Mutating a nanobody against DNA-damage-inducible protein I

The target is DNA-damage-inducible protein I: MRINITLDKEQKLGQQIIDAFQNEITHRVQCVFPATKVNVKKGSMTGVEAIGFDKEADRETLGSILQEIWEDDSWR

The starting nanobody, numbered sequentially along its chain: QLQLVESGGGLVQAGGSMRLSCAASGSIANYLIGWHRQAPGKQRELVAAILLRAIEYDDSVKGRFTISRDNTKNTVYLQMNSLKVEDTAVYYCARWDGSSLRFAYWGQGTQVTVSS

The predicted pose of the binder on its target:
């Protein structure tokens, strides 16, 4: 299972933030999908590509994990 | 809904110092928080960012500005030293949104005016 995240390069995030972002996502995803590799890069179009998440339940679970990482309800 | 409120702006002479605060209505500990600024007639630009222990600055402010966070107060600070007239802008704090993969939660802004 692999997750490729492309961030808009015009946001001008530097490599230290990119690396911290990748490490945090990797940690959170691997709690549920232990063998998943996460790659975060800068590019011309923002996007998320999930490879090997063929089951609908796995895609739903992944969506919930990604939403939880930066959701407002963490302050509840 | 998360609310962000900036404070600490005002008028300062060139060479002076000022500290901005961004108070959040909830926890900010694990979020990407950025200070942005928008000068008249220009696009809003990222000035400083913090995520966990990672900190980055725009080259135009490196060595003069310092971002910091107090998780017990849910507050992010921007310490601005050696201010220049070109630092004049409305300063915004913003939180990253993981669903849209961009800064999406914005405060109302605080005006910083640097006079020569």
């Amino acid at each position: 299972m692999r997750i490729n995240i492309t961030l808009d390069k015009e946001q001008k995030l530097g490599q230290q933030i990119i690396d911290a972002f990748q490490n945090e996502i990797t940690h959170r995803v691997q709690c549920v999908f232990p063998a998943t590799k996460v790659n975060v890069k800068k590019g011309s179009m923002t996007g998320v590509e999930a490879i090997g998440f063929d089951k609908e339940a796995d895609r739903e679970t992944l969506g919930s994990i990604l939403q939880e990482i930066w959701e407002d309800d963490s302050w509840r | 809904q998360l609310q962000l409120v900036e404070s600490g702006g005002g008028l300062v002479q060139a060479g002076g110092s000022m500290r901005l605060s961004c108070a959040a209505s909830g926890s900010i500990a694990n979020y990407l928080i950025g200070w942005h600024r928008q000068a008249p007639g220009k696009q809003r630009e990222l000035v400083a960012a913090i995520l966990l222990r990672a900190i980055e600055y725009d080259d135009s402010v490196k060595g003069r500005f310092t971002i910091s966070r107090d998780n017990t107060k849910n507050t992010v600070y921007l310490q601005m030293n050696s201010l220049k007239v070109e630092d004049t802008a409305v300063y915004y704090c913003a939180r990253w949104d993981g669903s849209s993969l961009r800064f999406a939660y914005w405060g109302q802004g605080t005006q910083v005016t640097v006079s020569s």

All structures and binding outcomes here are computed predictions, and none has been measured.

Step 1. How should the L51Y variant rank against the starting design in binding the target?

Prediction: Above it. Tyrosine at this CDR2 position rests on target A20 and F21, as leucine does, and binder E56 gains a hydrogen bond to the backbone of target I17. The aromatic ring may cover this nonpolar helix surface better. L51Y becomes the baseline, the best design so far, on which further mutations are made.

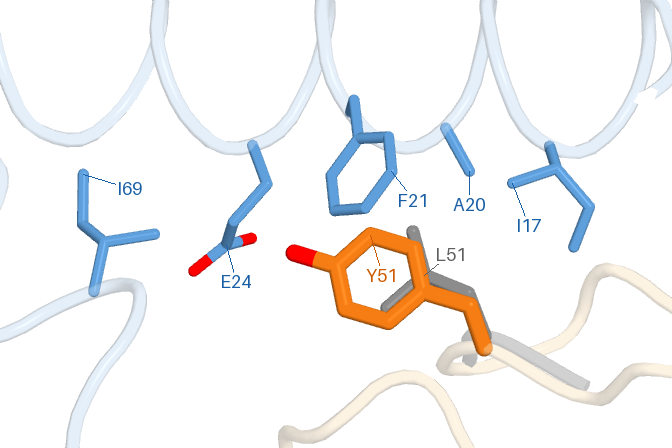
L51Y, with the old side chain in gray, the new one in orange, and target residues, including I17, A20 and F21, in blue. Each close-up shows one of several predicted models, with close polar atoms joined by dashes; only those that persist from model to model count as bonds in the text.

Step 2. Does the Y31H/Y51L/S100Y variant lose or gain affinity relative to the baseline?

Prediction: It loses affinity. In CDR1, Y31 lies against target E71 and D72 and hydrogen-bonds to their backbone, whereas histidine keeps only the packing against E71. L51 touches target I17, A20 and F21, and CDR3 position 100 grazes target T46 either way. The lost bonds and the reversal of step 1 may both contribute.

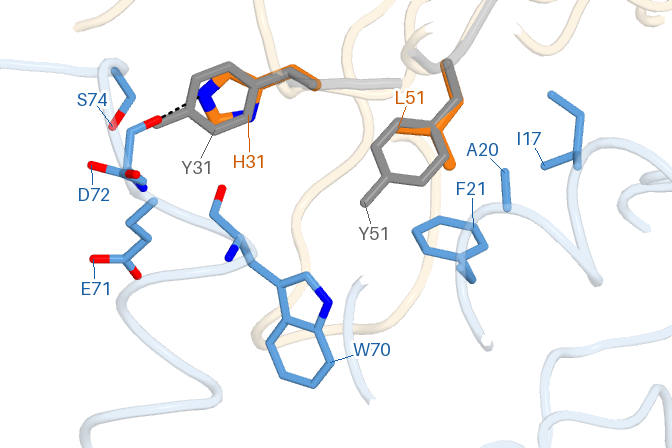
Y31H and Y51L near target I17, A20, F21, E71 and D72.

Step 3. If S27N/Y51L/E56Y goes into the binder, is the complex more or less stable?

Prediction: Far less stable. The variant has no reliable modelled placement. In the baseline, S27 in CDR1 only brushes target D72, but E56 in CDR2 hydrogen-bonds to the target backbone from G14 to I17. Replacing that carboxylate with a bulky ring is a plausible cause, alongside losing Y51, though the effects cannot be separated.

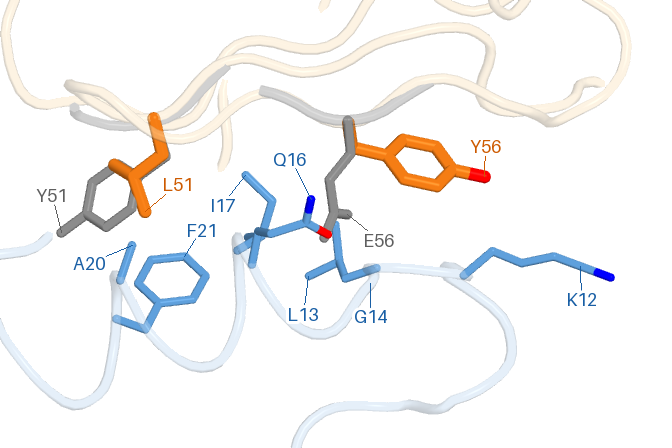
E56Y and Y51L laid onto the baseline pose, near target G14, Q16, I17, A20 and F21.

Step 4. Does E56D strengthen or weaken the complex with the target?

Prediction: Strengthens it. Aspartate keeps the packing against target G14, Q16 and I17 and the hydrogen bonds to the backbone of Q15, Q16 and I17, giving up the bond to G14. Target L13 now meets binder framework residue L46 instead of binder L32. Backbone amides at the start of a helix suit a carboxylate, and the shorter side chain may hold it there with less flexibility. E56D joins L51Y in the baseline.

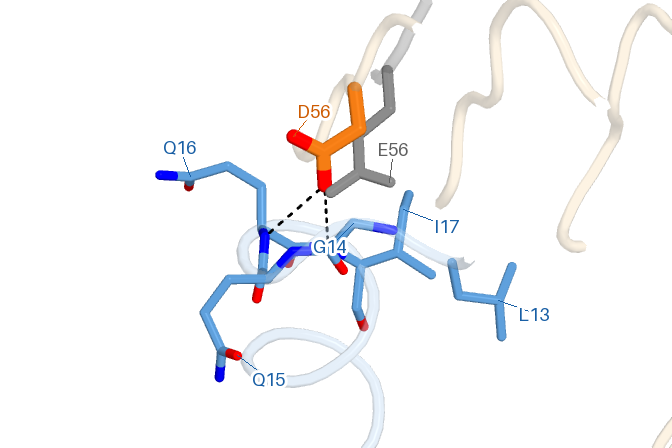
E56D beside target L13, G14, Q15, Q16 and I17.

Step 5. Where should S100Y rank against the baseline in binding the target?

Prediction: About level with it. Serine and tyrosine both merely graze target T46, so the larger ring apparently finds nothing useful to cover. The baseline keeps S100.

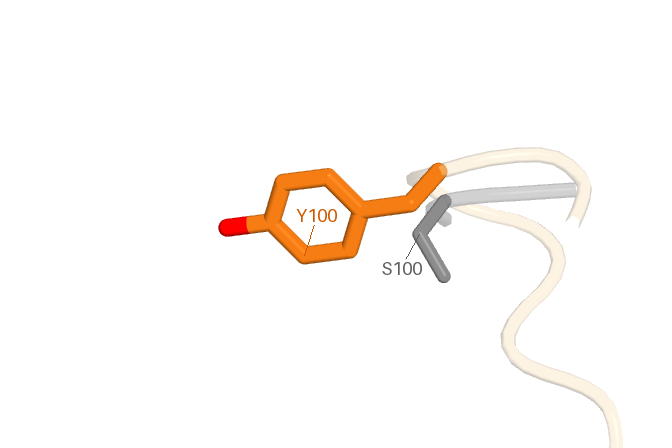
S100Y, with no target residue near enough to draw.

Step 6. Can you tell whether Y51L loses or gains affinity relative to the baseline?

Prediction: It loses affinity. Both side chains sit on target A20 and F21, so the contacts alone do not explain the difference. The result agrees with step 1, now with D56 present, and Y51 stays.

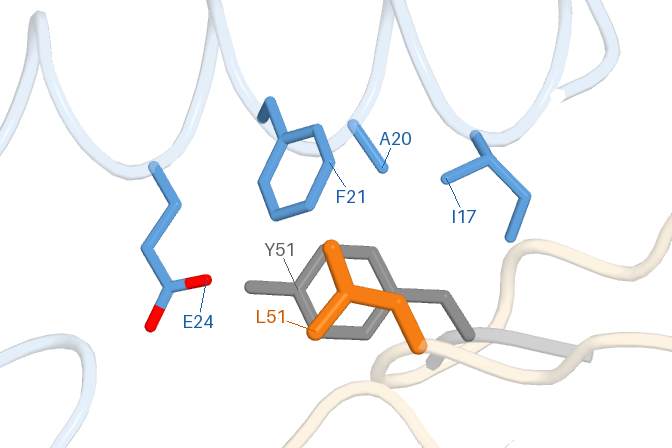
Y51L beside target I17, A20, F21 and E24.

Step 7. With W96F in the binder, is the complex more or less stable?

Prediction: About equally stable. W96 in CDR3 nestles against target L7, Q11, L13 and F21. The smaller phenylalanine only skims them, while binder L101 gains contact with target I5, which may compensate. The baseline keeps W96.

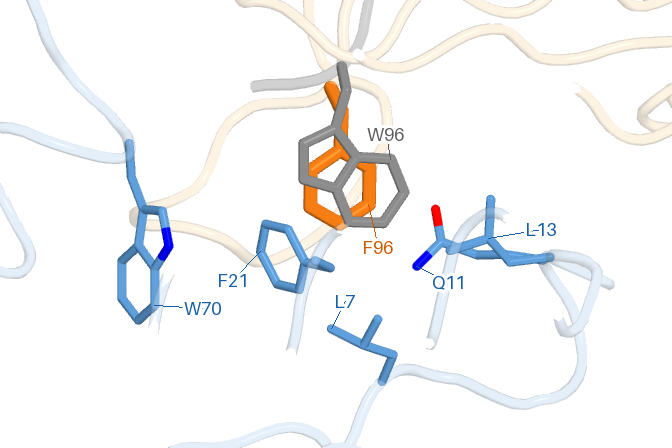
W96F among target L7, Q11, L13, F21 and W70.

Step 8. Does D56T/S100Y/F103D strengthen or weaken the complex?

Prediction: Weakens it greatly. No dependable bound arrangement emerges. Threonine removes the carboxylate that holds the target backbone at Q15 to I17, and F103D puts a charge where a CDR3 ring covers nonpolar target L13. Since S100Y alone is neutral, either or both of these changes are the likely cause.

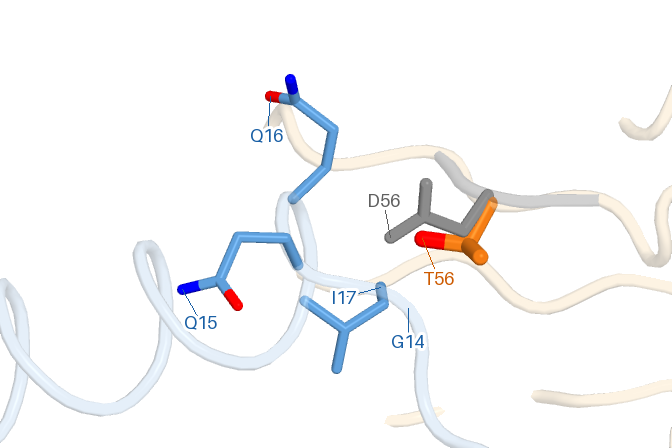
D56T laid onto the baseline pose, beside target G14, Q15, Q16 and I17.

Step 9. How should A54F rank against the baseline in binding the target?

Prediction: Far below it. A54 in CDR2 fits against target Q16 and I17, while phenylalanine meets target A20 instead. Binder A49 also loses its packing against target I17, and binder D56 its packing against target Q16. The ring probably lacks room and pushes its neighbors off the helix.

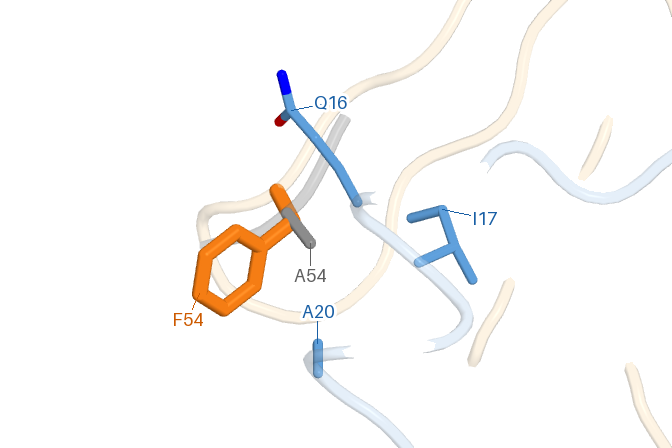
A54F beside target Q16, I17 and A20.

Step 10. Does Y51E lose or gain affinity relative to the baseline?

Prediction: It loses a great deal of affinity. The variant cannot be placed on the target with confidence. Y51 covers nonpolar target A20 and F21, where glutamate would probably have to shed water without a partner for its charge.

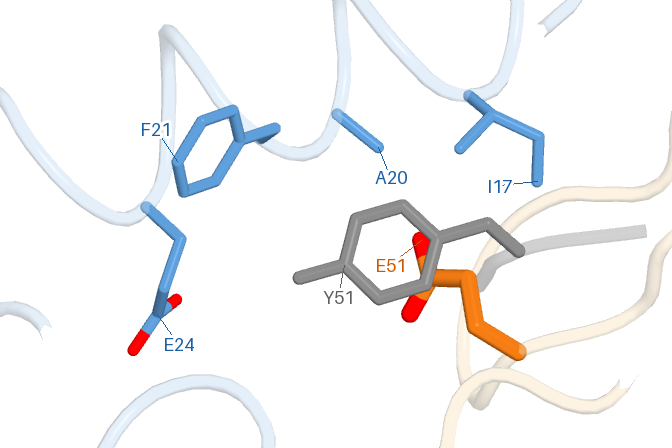
Y51E with target I17, A20, F21 and E24.

Step 11. If L32F goes into the binder, is the complex more or less stable?

Prediction: Less stable. This CDR1 residue keeps its contacts with target I17 and F21 and adds L13, while binder Y51 reaches target W70. However, binder F103 loses target L13 and binder A54 loses target Q16. The extra bulk seems to disturb neighbors that already fit well.

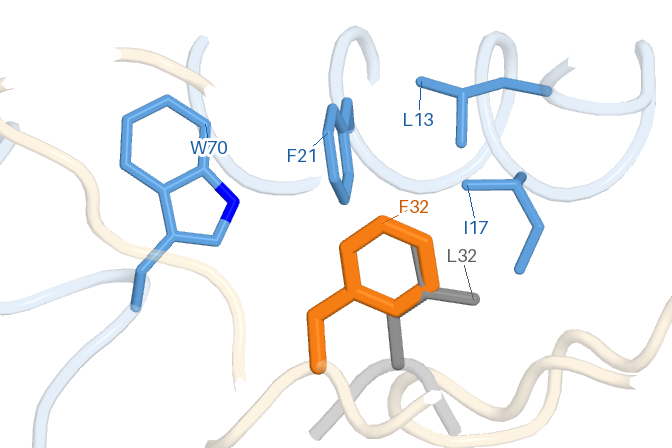
L32F among target L13, I17, F21 and W70.

Step 12. Does I28V/Y31H/A104G strengthen or weaken the complex?

Prediction: Strengthens it. H31 packs against and hydrogen-bonds to target D72, as Y31 does in this baseline. Positions 28 in CDR1 and 104 in CDR3 make no lasting target contact before or after, but binder framework residues L2, L4 and A24 now meet target W75. The smaller side chains may make room for that tryptophan, though no single mutation can take the credit. All three enter the baseline.

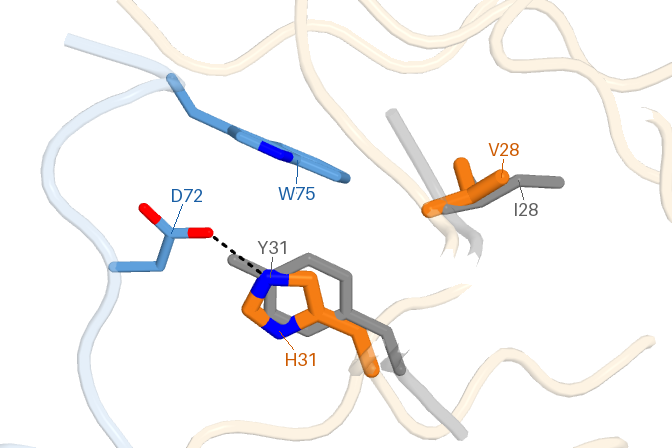
Y31H and I28V with target D72 and W75.

Step 13. Where should L52V/G98E/Y105F rank against the baseline in binding the target?

Prediction: Far below it. CDR2 position 52 still touches target E24, now joined by binder Y51. In CDR3, E98 presses on target W70, which glycine only brushes, and position 105 stays out of steady contact. Binder D56 gains a hydrogen bond to the backbone of target G14 but loses those to Q16 and I17, along with its packing against Q16. That disturbance may explain the drop, but which mutation causes it is unclear.

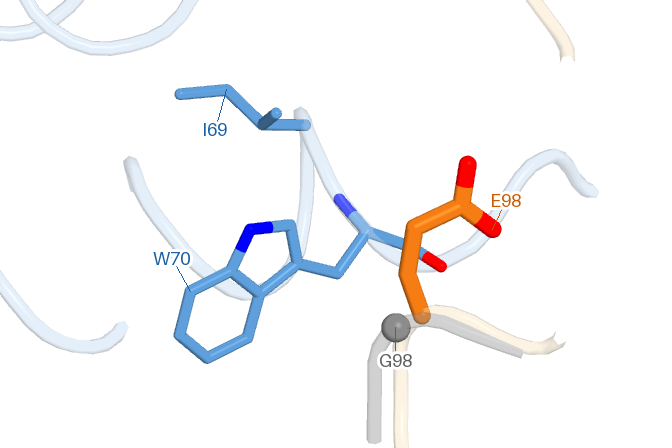
G98E beside target I69 and W70.

Step 14. Can you tell whether A29R loses or gains affinity relative to the baseline?

Prediction: Neither gain nor loss. Neither side chain at this CDR1 position steadily touches the target. Binder L2, L4 and A24 lose target W75 at no evident cost, which casts doubt on those contacts as the explanation for step 12. The baseline keeps A29.

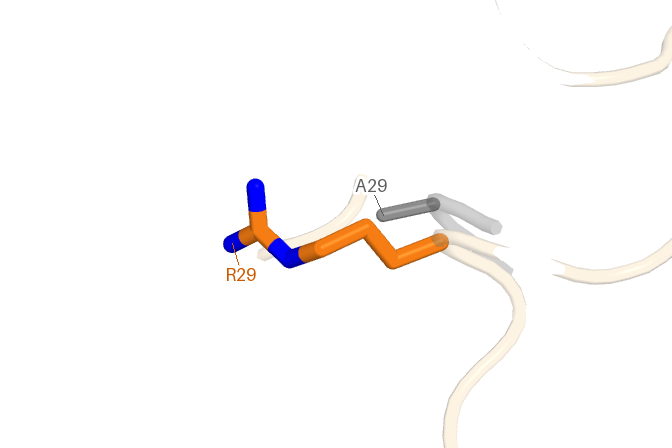
A29R, with no target residue near enough to draw.

Step 15. With D56L/W96G/R102L in the binder, is the complex more or less stable?

Prediction: Far less stable. No trustworthy bound structure results. A leucine side chain at 56 cannot hydrogen-bond to the target backbone, and glycine at 96 removes the ring lying against target L7, Q11, L13 and F21. R102 in CDR3 only skims target Q11, so the other mutations are the likelier causes.

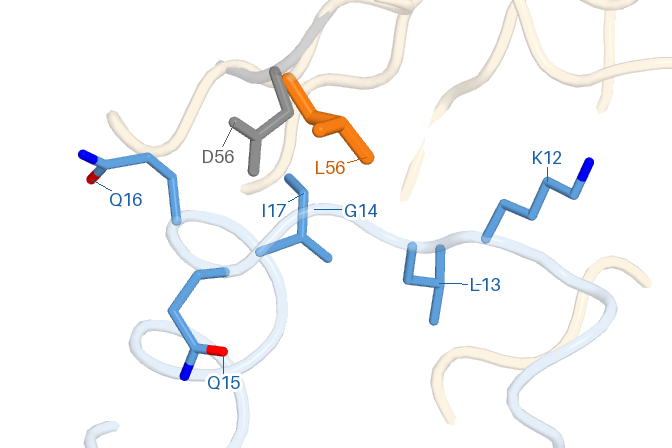
D56L laid onto the baseline pose, beside target K12 through I17.

Step 16. Does L32V strengthen or weaken the complex?

Prediction: Weakens it. Valine still meets target I17 and F21. Binder Y51, L101 and R102 gain contacts with target I17, I5 and Q11, respectively, but the backbone of binder L101 loses its hydrogen bond to target Q11. Together with step 11, this suggests that leucine's size and shape suit the site better than a larger or smaller side chain.

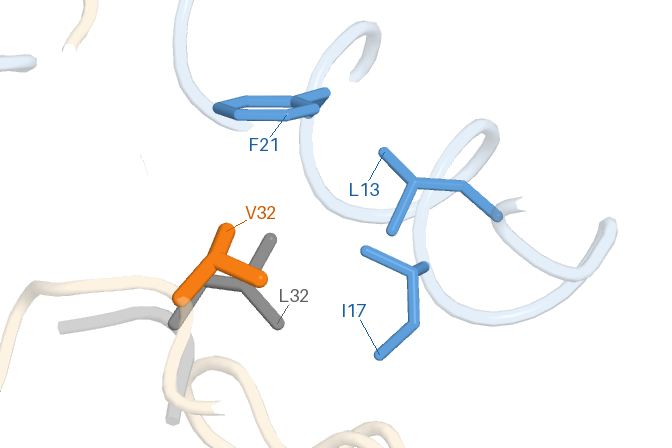
L32V beside target L13, I17 and F21.

The best design overall comes from step 12 and carries I28V/Y31H/L51Y/E56D/A104G. It is predicted to bind far better than the start, with moderate confidence in its modelled interface.

Its sequence: QLQLVESGGGLVQAGGSMRLSCAASGSVANHLIGWHRQAPGKQRELVAAIYLRAIDYDDSVKGRFTISRDNTKNTVYLQMNSLKVEDTAVYYCARWDGSSLRFGYWGQGTQVTVSS

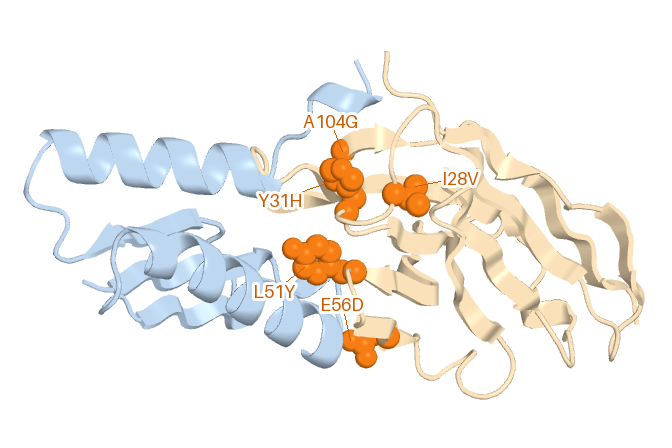
The whole final complex, with the target pale blue, the binder pale orange, and side chains that differ from the start as orange spheres.

Against this target, the predictions favor a carboxylate at binder position 56, aspartate over glutamate, facing the target backbone at Q15 to I17. Around it they favor fitted nonpolar packing: tyrosine at 51 on target A20 and F21, leucine at 32 on target I17 and F21, and a small alanine at 54 against target Q16 and I17. Binder position 96 accepts tryptophan or phenylalanine, binder L46 and F103 cover target L13, and binder L101 lies against target L7 and W70. Histidine at 31, bonded to target D72, is favored in combination with binder V28 and G104, while positions 29 and 100 offer nothing with the mutations tried.

The predictions disfavor a negative charge at binder position 51, bulk at 54, and resizing 32. They also strongly disfavor every variant lacking the carboxylate at 56, as well as those with an acidic residue at 98 or 103 or no ring at 96, although those changes appear only alongside other mutations.